Variants of a minibinder against a mycobacterial MEDS domain protein

The target was a MEDS domain-containing protein from Mycobacteriaceae, and the sequence used may represent a single domain of it. The binding site was a patch of helices and neighboring loops, with a largely hydrophobic center and charged residues around the rim. None of these binders was made or assayed, so all structures and effects on binding are predictions.

Target sequence: MMRAQAVLDSAAGLAPFGHVAWGYQNRAEFLSRAAEYIADGLRQNQFIVYAAQGTRETLRAELAAMPGVGEYLGSGRITAIPAQDYFVYLSGSDVVDADAALARYLSVLEWAIANGYTGVRAIANVTPVARTAVQRDALARLEYLIDQRMAVLPVAALCAYDTGVLGAAAEELICLHPFVSEGSVKFRLYADPDADVDFALAGEIDASADALFETTLRRVWPLESGHTLRIDAQRLTFISHQQLVMLEERAREQDSKVQLWTEQPVINRLVDVLGLRHVRADAKPV

Starting minibinder, 65 residues: HERLRRHLYARVEAWRNGATLDEVDALERELDRIVADDESGDEIIAAIYQMAYRFIRNLRAKARR

Predicted starting complex, target first:
Amino acid sequence: MMRAQAVLDSAAGLAPFGHVAWGYQNRAEFLSRAAEYIADGLRQNQFIVYAAQGTRETLRAELAAMPGVGEYLGSGRITAIPAQDYFVYLSGSDVVDADAALARYLSVLEWAIANGYTGVRAIANVTPVARTAVQRDALARLEYLIDQRMAVLPVAALCAYDTGVLGAAAEELICLHPFVSEGSVKFRLYADPDADVDFALAGEIDASADALFETTLRRVWPLESGHTLRIDAQRLTFISHQQLVMLEERAREQDSKVQLWTEQPVINRLVDVLGLRHVRADAKPV
Amino acid sequence: HERLRRHLYARVEAWRNGATLDEVDALERELDRIVADDESGDEIIAAIYQMAYRFIRNLRAKARR
């Protein structure tokens, strides 16, 4: 069964194990999405982590004002953390330590399950750790690796990106999520629980996304150790010859292969026309 | 296939190296000739032509910057 994914106009009513990226422009928008997401988590008996910019006092005041949320503040079901205190950093820096952060977030899940929660639901403002290219390299590693866990474990997160601060750079991280805010990115790359799939692609990849797709592949391909990179492209509605050549060249450079699972005859024909030796496009076996 | 294959690779090269507006126009004229010479009626090849024209629009936009 393919993993749930969507382009969203609200953060309400999502599956319990969703991984959401939300590009927002102002704090009121962020608060509205957080309120929707938290309220669903409380109804599902999840442990809530609210990590946002501001003091603990300010964050608790914001939570108190959210409909259906404030009554739970004294219950121990919600923890409010200033964003800068939420992340695990490489020593002496503002760059996330992706492996240490992953381990910490999974230990929070273990604690939550042991204490009778159905899982963990985090709302995290990631803007402070996404401002520089070095920060984005590390954050992309974390987003990709935690998404692999979220595909099969009861951990959900809404990762919020201030697009007024980050501009187009936010796309580098937003595209690594199965659920994204409307208008935020043209394509998504995310984990799939199917053992025969390394990751899935959805949306459209054309010349306008060329630099983003290249950057994304540079970051995630080294994290996969197999001889063949197996990509579920069943929800990829468009990919141009340029990006197919990019896949071929990267596979050749790494002495590896790419298997694209797609039913689109145009993609299969393009592989043939271009004479690609390292990329195949076939319908996924049932 | 060979004529179309060479054309598609020329476009990849033009994107990477940066093409002038005159060079983009030449690539579009080359595609027009390939399309005009194709009497196959192959609907999948026709879709590839549409993709190629879409790419030319992106090349032209890049050349104007």
């Amino acid at each position: 069964m393919m993993r749930a994914q969507a382009v969203l106009d609200s953060a309400a009513g999502l599956a319990p194990f969703g991984h959401v990226a939300w590009g927002y422009q102002n704090r009121a928008e962020f608060l509205s999405r957080a309120a929707e997401y938290i309220a669903d988590g409380l109804r599902q008996n999840q442990f809530i982590v609210y990590a946002a910019q501001g003091t603990r006092e300010t964050l608790r005041a914001e939570l108190a004002a959210m409909p259906g949320v404030g009554e739970y503040l004294g219950s121990g079901r919600i923890t409010a953390i200033p964003a800068q205190d939420y992340f695990v950093y490489l020593s002496g820096s503002d760059v996330v330590d992706a492996d240490a952060a992953l381990a910490r977030y999974l230990s929070v899940l273990e604690w939550a399950i042991a204490n009778g929660y159905t899982g963990v639901r985090a709302i995290a403002n990631v803007t402070p750790v996404a401002r520089t290219a070095v920060q984005r390299d590390a954050l992309a590693r974390l987003e990709y690796l935690i998404d692999q866990r979220m595909a099969v474990l009861p951990v959900a997160a809404l990762c919020a990106y201030d697009t007024g601060v980050l501009g187009a750079a936010a796309e580098e991280l937003i595209c690594l999520h199965p659920f994204v805010s409307e208008g935020s990115v043209k394509f998504r790359l995310y984990a799939d629980p199917d053992a025969d799939v390394d990751f899935a692609l959805a949306g459209e990849i054309d010349a306008s996304a060329d630099a983003l797709f290249e950057t994304t592949l540079r970051r995630v391909w080294p994290l996969e150790s197999g001889h063949t990179l197996r990509i579920d492209a069943q929800r990829l509605t468009f990919i141009s010859h340029q990006q197919l050549v990019m896949l071929e060249e990267r596979a050749r450079e790494q002495d590896s292969k790419v298997q694209l699972w797609t039913e689109q005859p145009v993609i299969n024909r393009l592989v043939d026309v271009l004479g690609l030796r390292h990329v195949r496009a076939d319908a996924k076996p049932v | 296939h060979e004529r179309l294959r060479r054309h598609l690779y020329a476009r990849v090269e033009a994107w990477r190296n940066g093409a002038t507006l005159d060079e983009v126009d030449a690539l579009e004229r080359e595609l027009d000739r390939i399309v005009a010479d194709d009497e196959s009626g192959d609907e999948i090849i026709a879709a590839i032509y549409q993709m190629a024209y879409r790419f030319i629009r992106n090349l032209r936009a890049k050349a104007r910057r």

In the starting model, the binder met the target with its first and third helices. Leu4, Leu8, Tyr9 and Val12 of helix 1 lay along a surface that included target His241, Val245, Val273 and Leu274. Helix 3 ran from target Pro265, Val266, Arg269 and Leu270, past Phe238, to the acidic loop carrying Glu204 and Asp206. Each variant was compared with its parent, the best design at that point.

F55I lowered predicted affinity sharply. In helix 3 of the parent, Phe55 rested against target Ala207, His241 and Gln242, whereas the isoleucine variant could not be placed on the target with confidence. Isoleucine is hydrophobic too, so the loss suggested that shape mattered, with a flat ring fitting where a branched side chain did not. The starting design remained the parent.

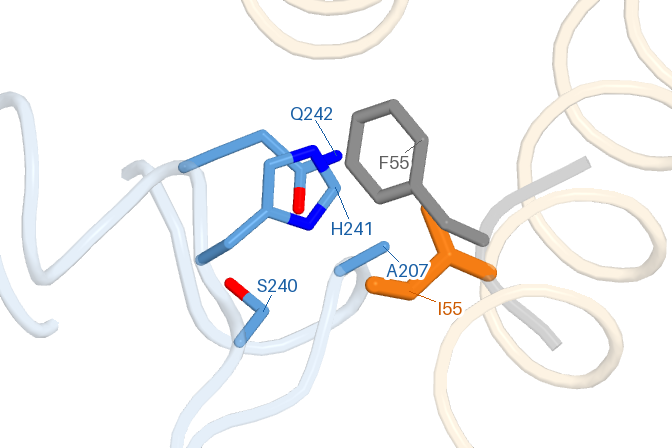
F55I, with the old side chain in gray, the new one in orange, and target Ala207, Ser240, His241 and Gln242 in blue. Throughout, dashed lines are the polar contacts of just the one model drawn; the text follows the consensus of the predictions, so the two can differ.

M51I came out far ahead in the prediction and became the parent. Met51, in helix 3, had touched target Phe238, Ser240 and Leu270. Isoleucine stayed against Phe238 and Ser240 but no longer reached Leu270, while binder Ala47, a turn away, came into contact with target Val266. A shorter, less flexible hydrophobic side chain may have let the helix settle more snugly, although the contacts alone did not explain so large an effect.

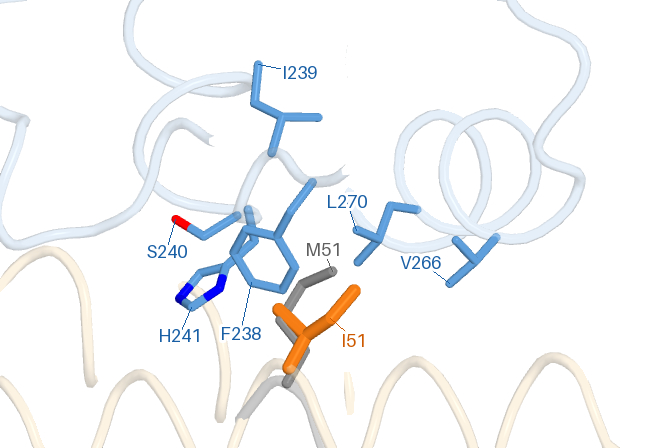
M51I beside target Phe238, Ser240, Val266 and Leu270.

F55H brought a large predicted gain and was carried forward with M51I. Histidine gave up the phenylalanine's contact with target Ala207, stayed against His241 and Gln242, and added a hydrogen bond to Gln242. Helix 1 also engaged more fully: the backbone of binder Leu8 formed a hydrogen bond to target His241, binder Arg11 reached that same histidine, and binder Val12 gained a contact with target Val245. Histidine probably suited this polar part of the site because it combined a flat ring with nitrogens capable of hydrogen bonding.

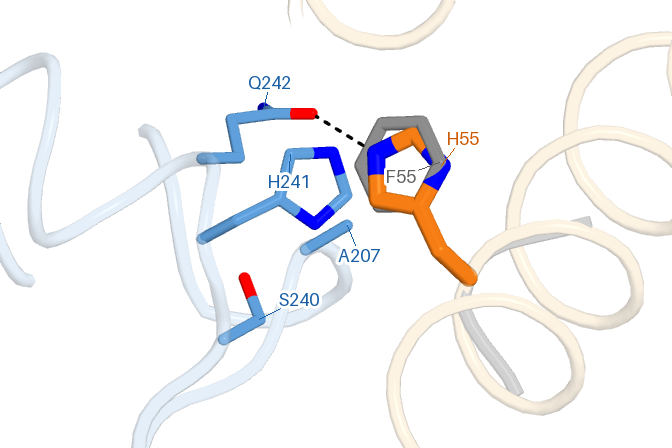
F55H among target Ala207, Ser240, His241 and Gln242.

With L8E, predicted affinity fell steeply, and the mutation was dropped. Leu8 of helix 1 had been tucked against target His241 and Leu274, and with glutamate there the model found no reliable binding arrangement. The likely cost was stripping water from a charged group to put it in a mostly nonpolar spot.

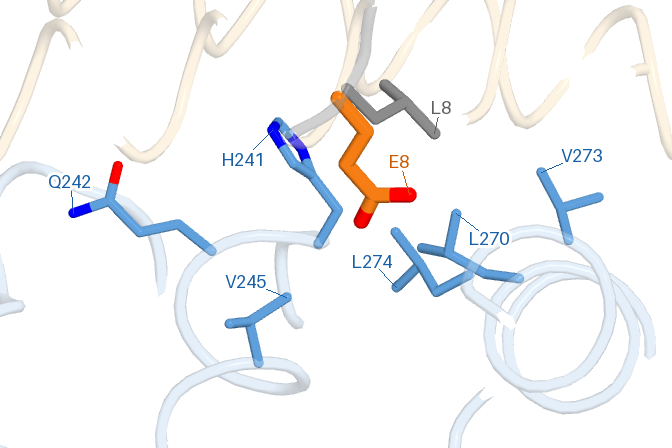
L8E laid onto the parent's pose, near target His241, Val245, Leu270 and Leu274.

L8Y finished far behind the parent in the prediction. The binder adopted a different pose, in which Tyr8 lay against target Ile113 and Pro154 instead of the leucine's partners, His241 and Leu274. Tyrosine was probably too bulky, or too polar at its tip, for the original space. Its new contacts belonged to a less favorable model, and Leu8 was kept.

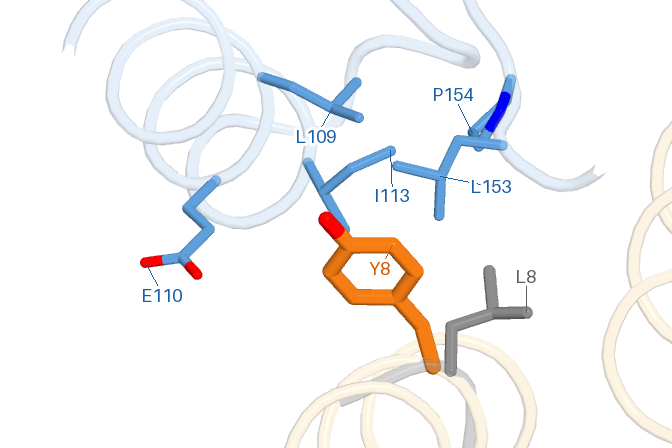
L8Y with the parent binder laid onto the new pose, near target Leu109, Ile113, Leu153 and Pro154.

R54K was expected to hurt binding and was not retained. From helix 3, Arg54 formed salt bridges with target Glu204 and Asp206 and leaned on Phe238. Lysine made no lasting contact with the target, and a hydrogen bond gained between binder Arg5 and the backbone of target Leu274 did not make up the difference. Positive charge alone seemed insufficient, perhaps because arginine's broad guanidinium group can span neighboring carboxylates as lysine's amine cannot.

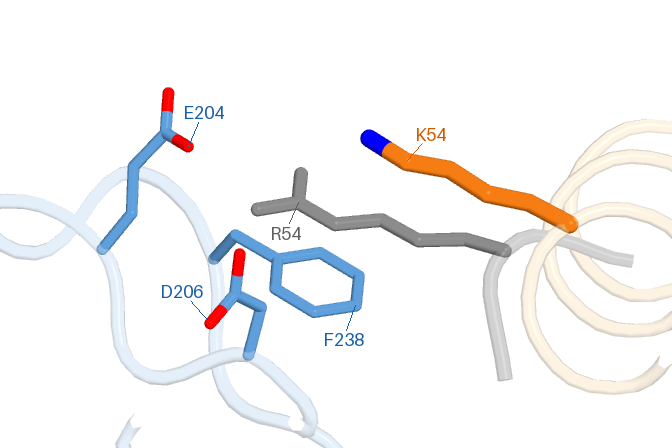
R54K facing target Glu204, Asp206 and Phe238.

W15Y gave a large predicted loss. In the parent, Trp15 of helix 1 covered target Ala207, Asp210 and Gln242, but with tyrosine the binder's position became uncertain. An aromatic ring with a polar group was apparently not enough, possibly because the smaller ring covered less surface and placed its hydrogen bond donor differently. Tryptophan stayed.

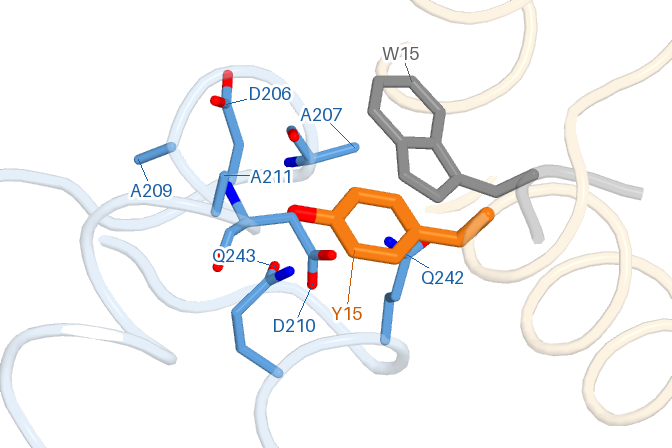
W15Y superimposed on the parent's pose, with target Ala207, Asp210 and Gln242.

For W15F, predicted affinity was also much lower, leaving the parent unchanged. No dependable complex emerged to replace the tryptophan's contacts with target Ala207, Asp210 and Gln242. Since phenylalanine lacks tyrosine's hydroxyl and fared badly as well, the simplest inference was that this position needed the indole itself, for its size, its NH group or both.

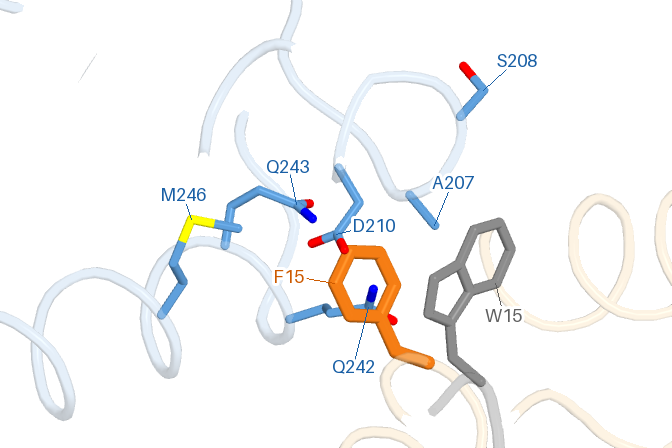
W15F laid onto the parent's pose, beside target Ala207, Asp210, Gln242 and Met246.

H55P caused a steep fall in predicted affinity and was set aside. His55 had nestled against target His241 and hydrogen bonded to Gln242, while the proline variant had no convincing docked structure. Proline offers neither a flat ring nor a polar side chain, and its lack of a backbone NH may also have disrupted helix 3.

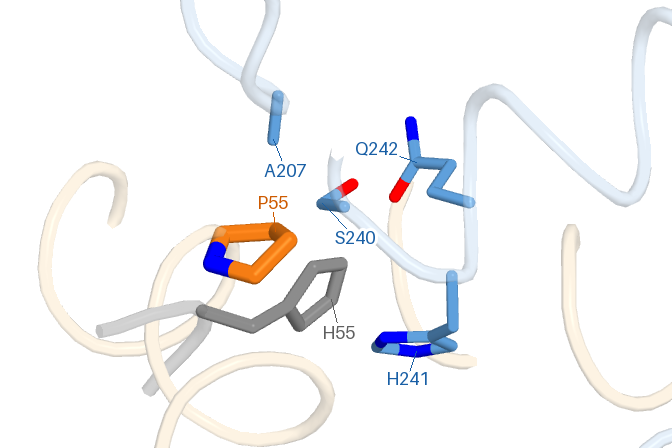
H55P placed in the parent's pose, near target Ala207, His241 and Gln242.

R16E came out behind in the prediction, so arginine was retained. Arg16 of helix 1 had formed a salt bridge with target Glu249. After the charge reversal, the binder took a different pose, with Glu16 paired to target Arg149. Repulsion from Glu249 plausibly disfavored the original arrangement, and the replacement salt bridge did not compensate.

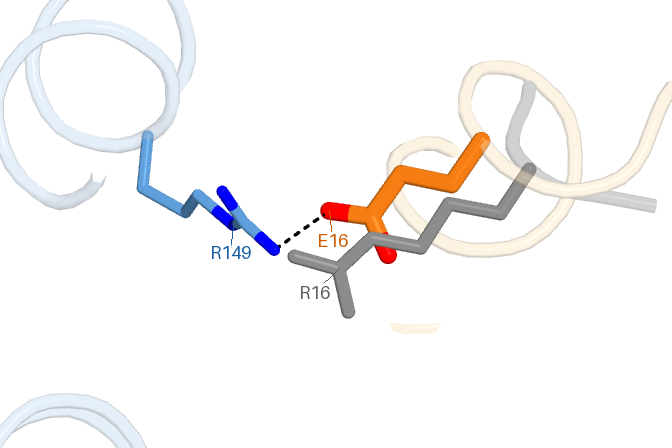
R16E with the parent binder laid onto the new pose, next to target Arg149.

L8K was expected to hurt binding severely and was discarded. Where leucine had fitted against target His241 and Leu274, lysine left the binder without a well-defined placement. With both charges and a larger aromatic residue disfavored, position 8 appeared to need a nonpolar side chain of moderate size.

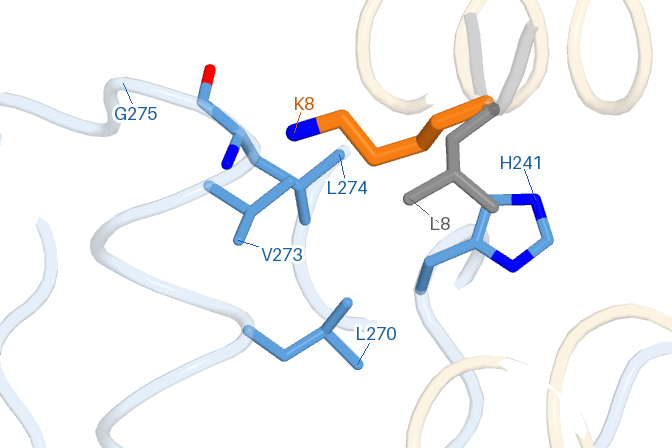
L8K superimposed on the parent's pose, among target His241, Leu270, Val273 and Leu274.

With A47Q, predicted affinity rose, and the mutation joined M51I and F55H in the parent. Ala47 of helix 3 already touched target Val266, and glutamine kept the same partner. The longer side chain may have covered the valine more fully while leaving its amide exposed to water, but the contacts gave no clear reason for the gain.

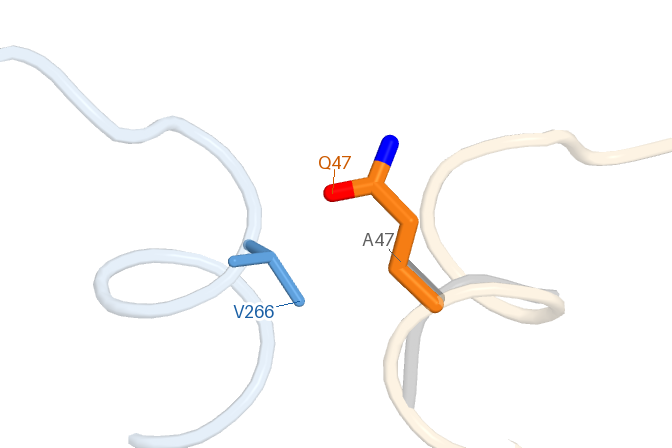
A47Q alongside target Val266.

R54M produced a large predicted loss and was not carried forward. The mutation removed the charge that had paired with target Glu204 and Asp206, and the complex could no longer be modelled reliably. Methionine could in principle still lie against Phe238, so a long nonpolar chain seemed a poor substitute. Together with the milder loss for lysine, this suggested that both charge and arginine's geometry contributed.

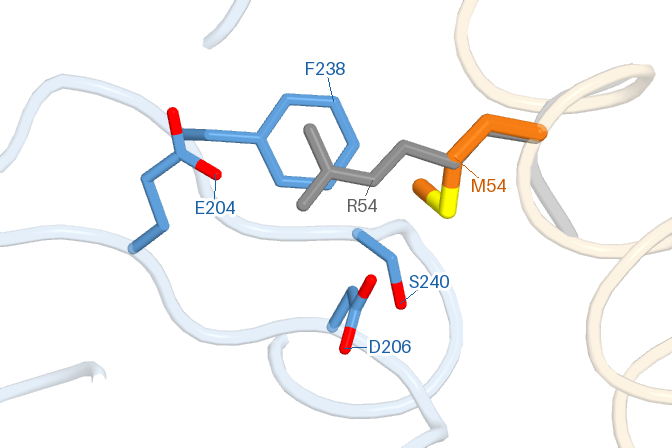
R54M laid onto the parent's pose, facing target Glu204, Asp206, Phe238 and Ser240.

I48V left predicted affinity about the same. Like isoleucine, valine at this helix 3 position sat against target Arg269 and Leu270. Binder Ile51 gained contacts with target Val266 and Leu270, while binder Trp15 lost the hydrogen bond it made to target Asp210 in the parent. These shifts may have offset one another, and Ile48 was kept.

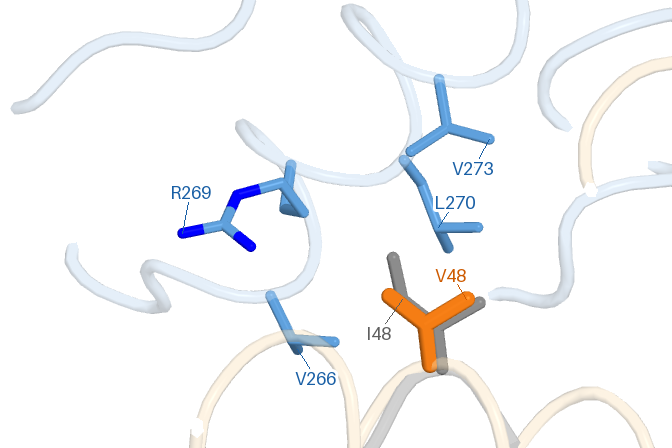
I48V near target Val266, Arg269, Leu270 and Val273.

The best design overall was A47Q/M51I/F55H. Its predicted affinity was much higher than that of the starting design, and its interface was modelled with confidence.

Final sequence: HERLRRHLYARVEAWRNGATLDEVDALERELDRIVADDESGDEIIAQIYQIAYRHIRNLRAKARR

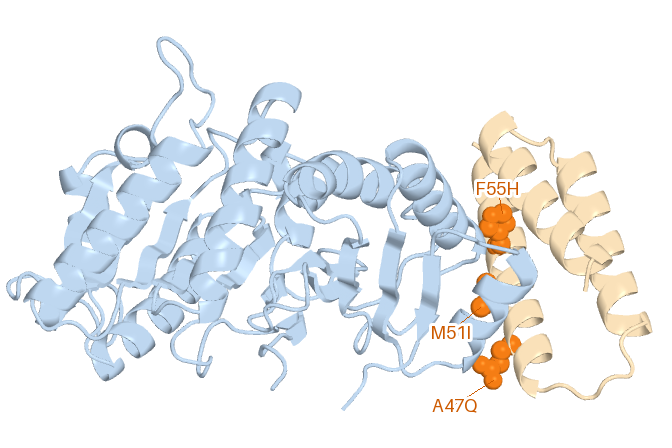
The whole final complex, with the target in pale blue, the binder in pale orange and the side chains of A47Q/M51I/F55H as orange spheres.

Against this target, the predictions favored a pair of helices with closely fitted hydrophobic side chains, flanked by specific polar contacts. On binder helix 1, that meant leucine at position 8 against target His241 and Leu274, tryptophan at 15 over Ala207, Asp210 and Gln242, and arginine at 16 opposite Glu249. On helix 3, it meant glutamine at 47 by target Val266, isoleucine or valine at 48 against Arg269 and Leu270, isoleucine at 51 on Phe238, arginine at 54 bridging Glu204 and Asp206, and histidine at 55 hydrogen bonding to Gln242. Other contacts, including binder Tyr9 with target Leu274 and binder Asp42 with target Arg269, were present in the final model but were never varied. The predictions argued against charge or a bulky ring at binder position 8, smaller aromatics at 15, an acid at 16, lysine or especially methionine at 54, and isoleucine or proline at 55.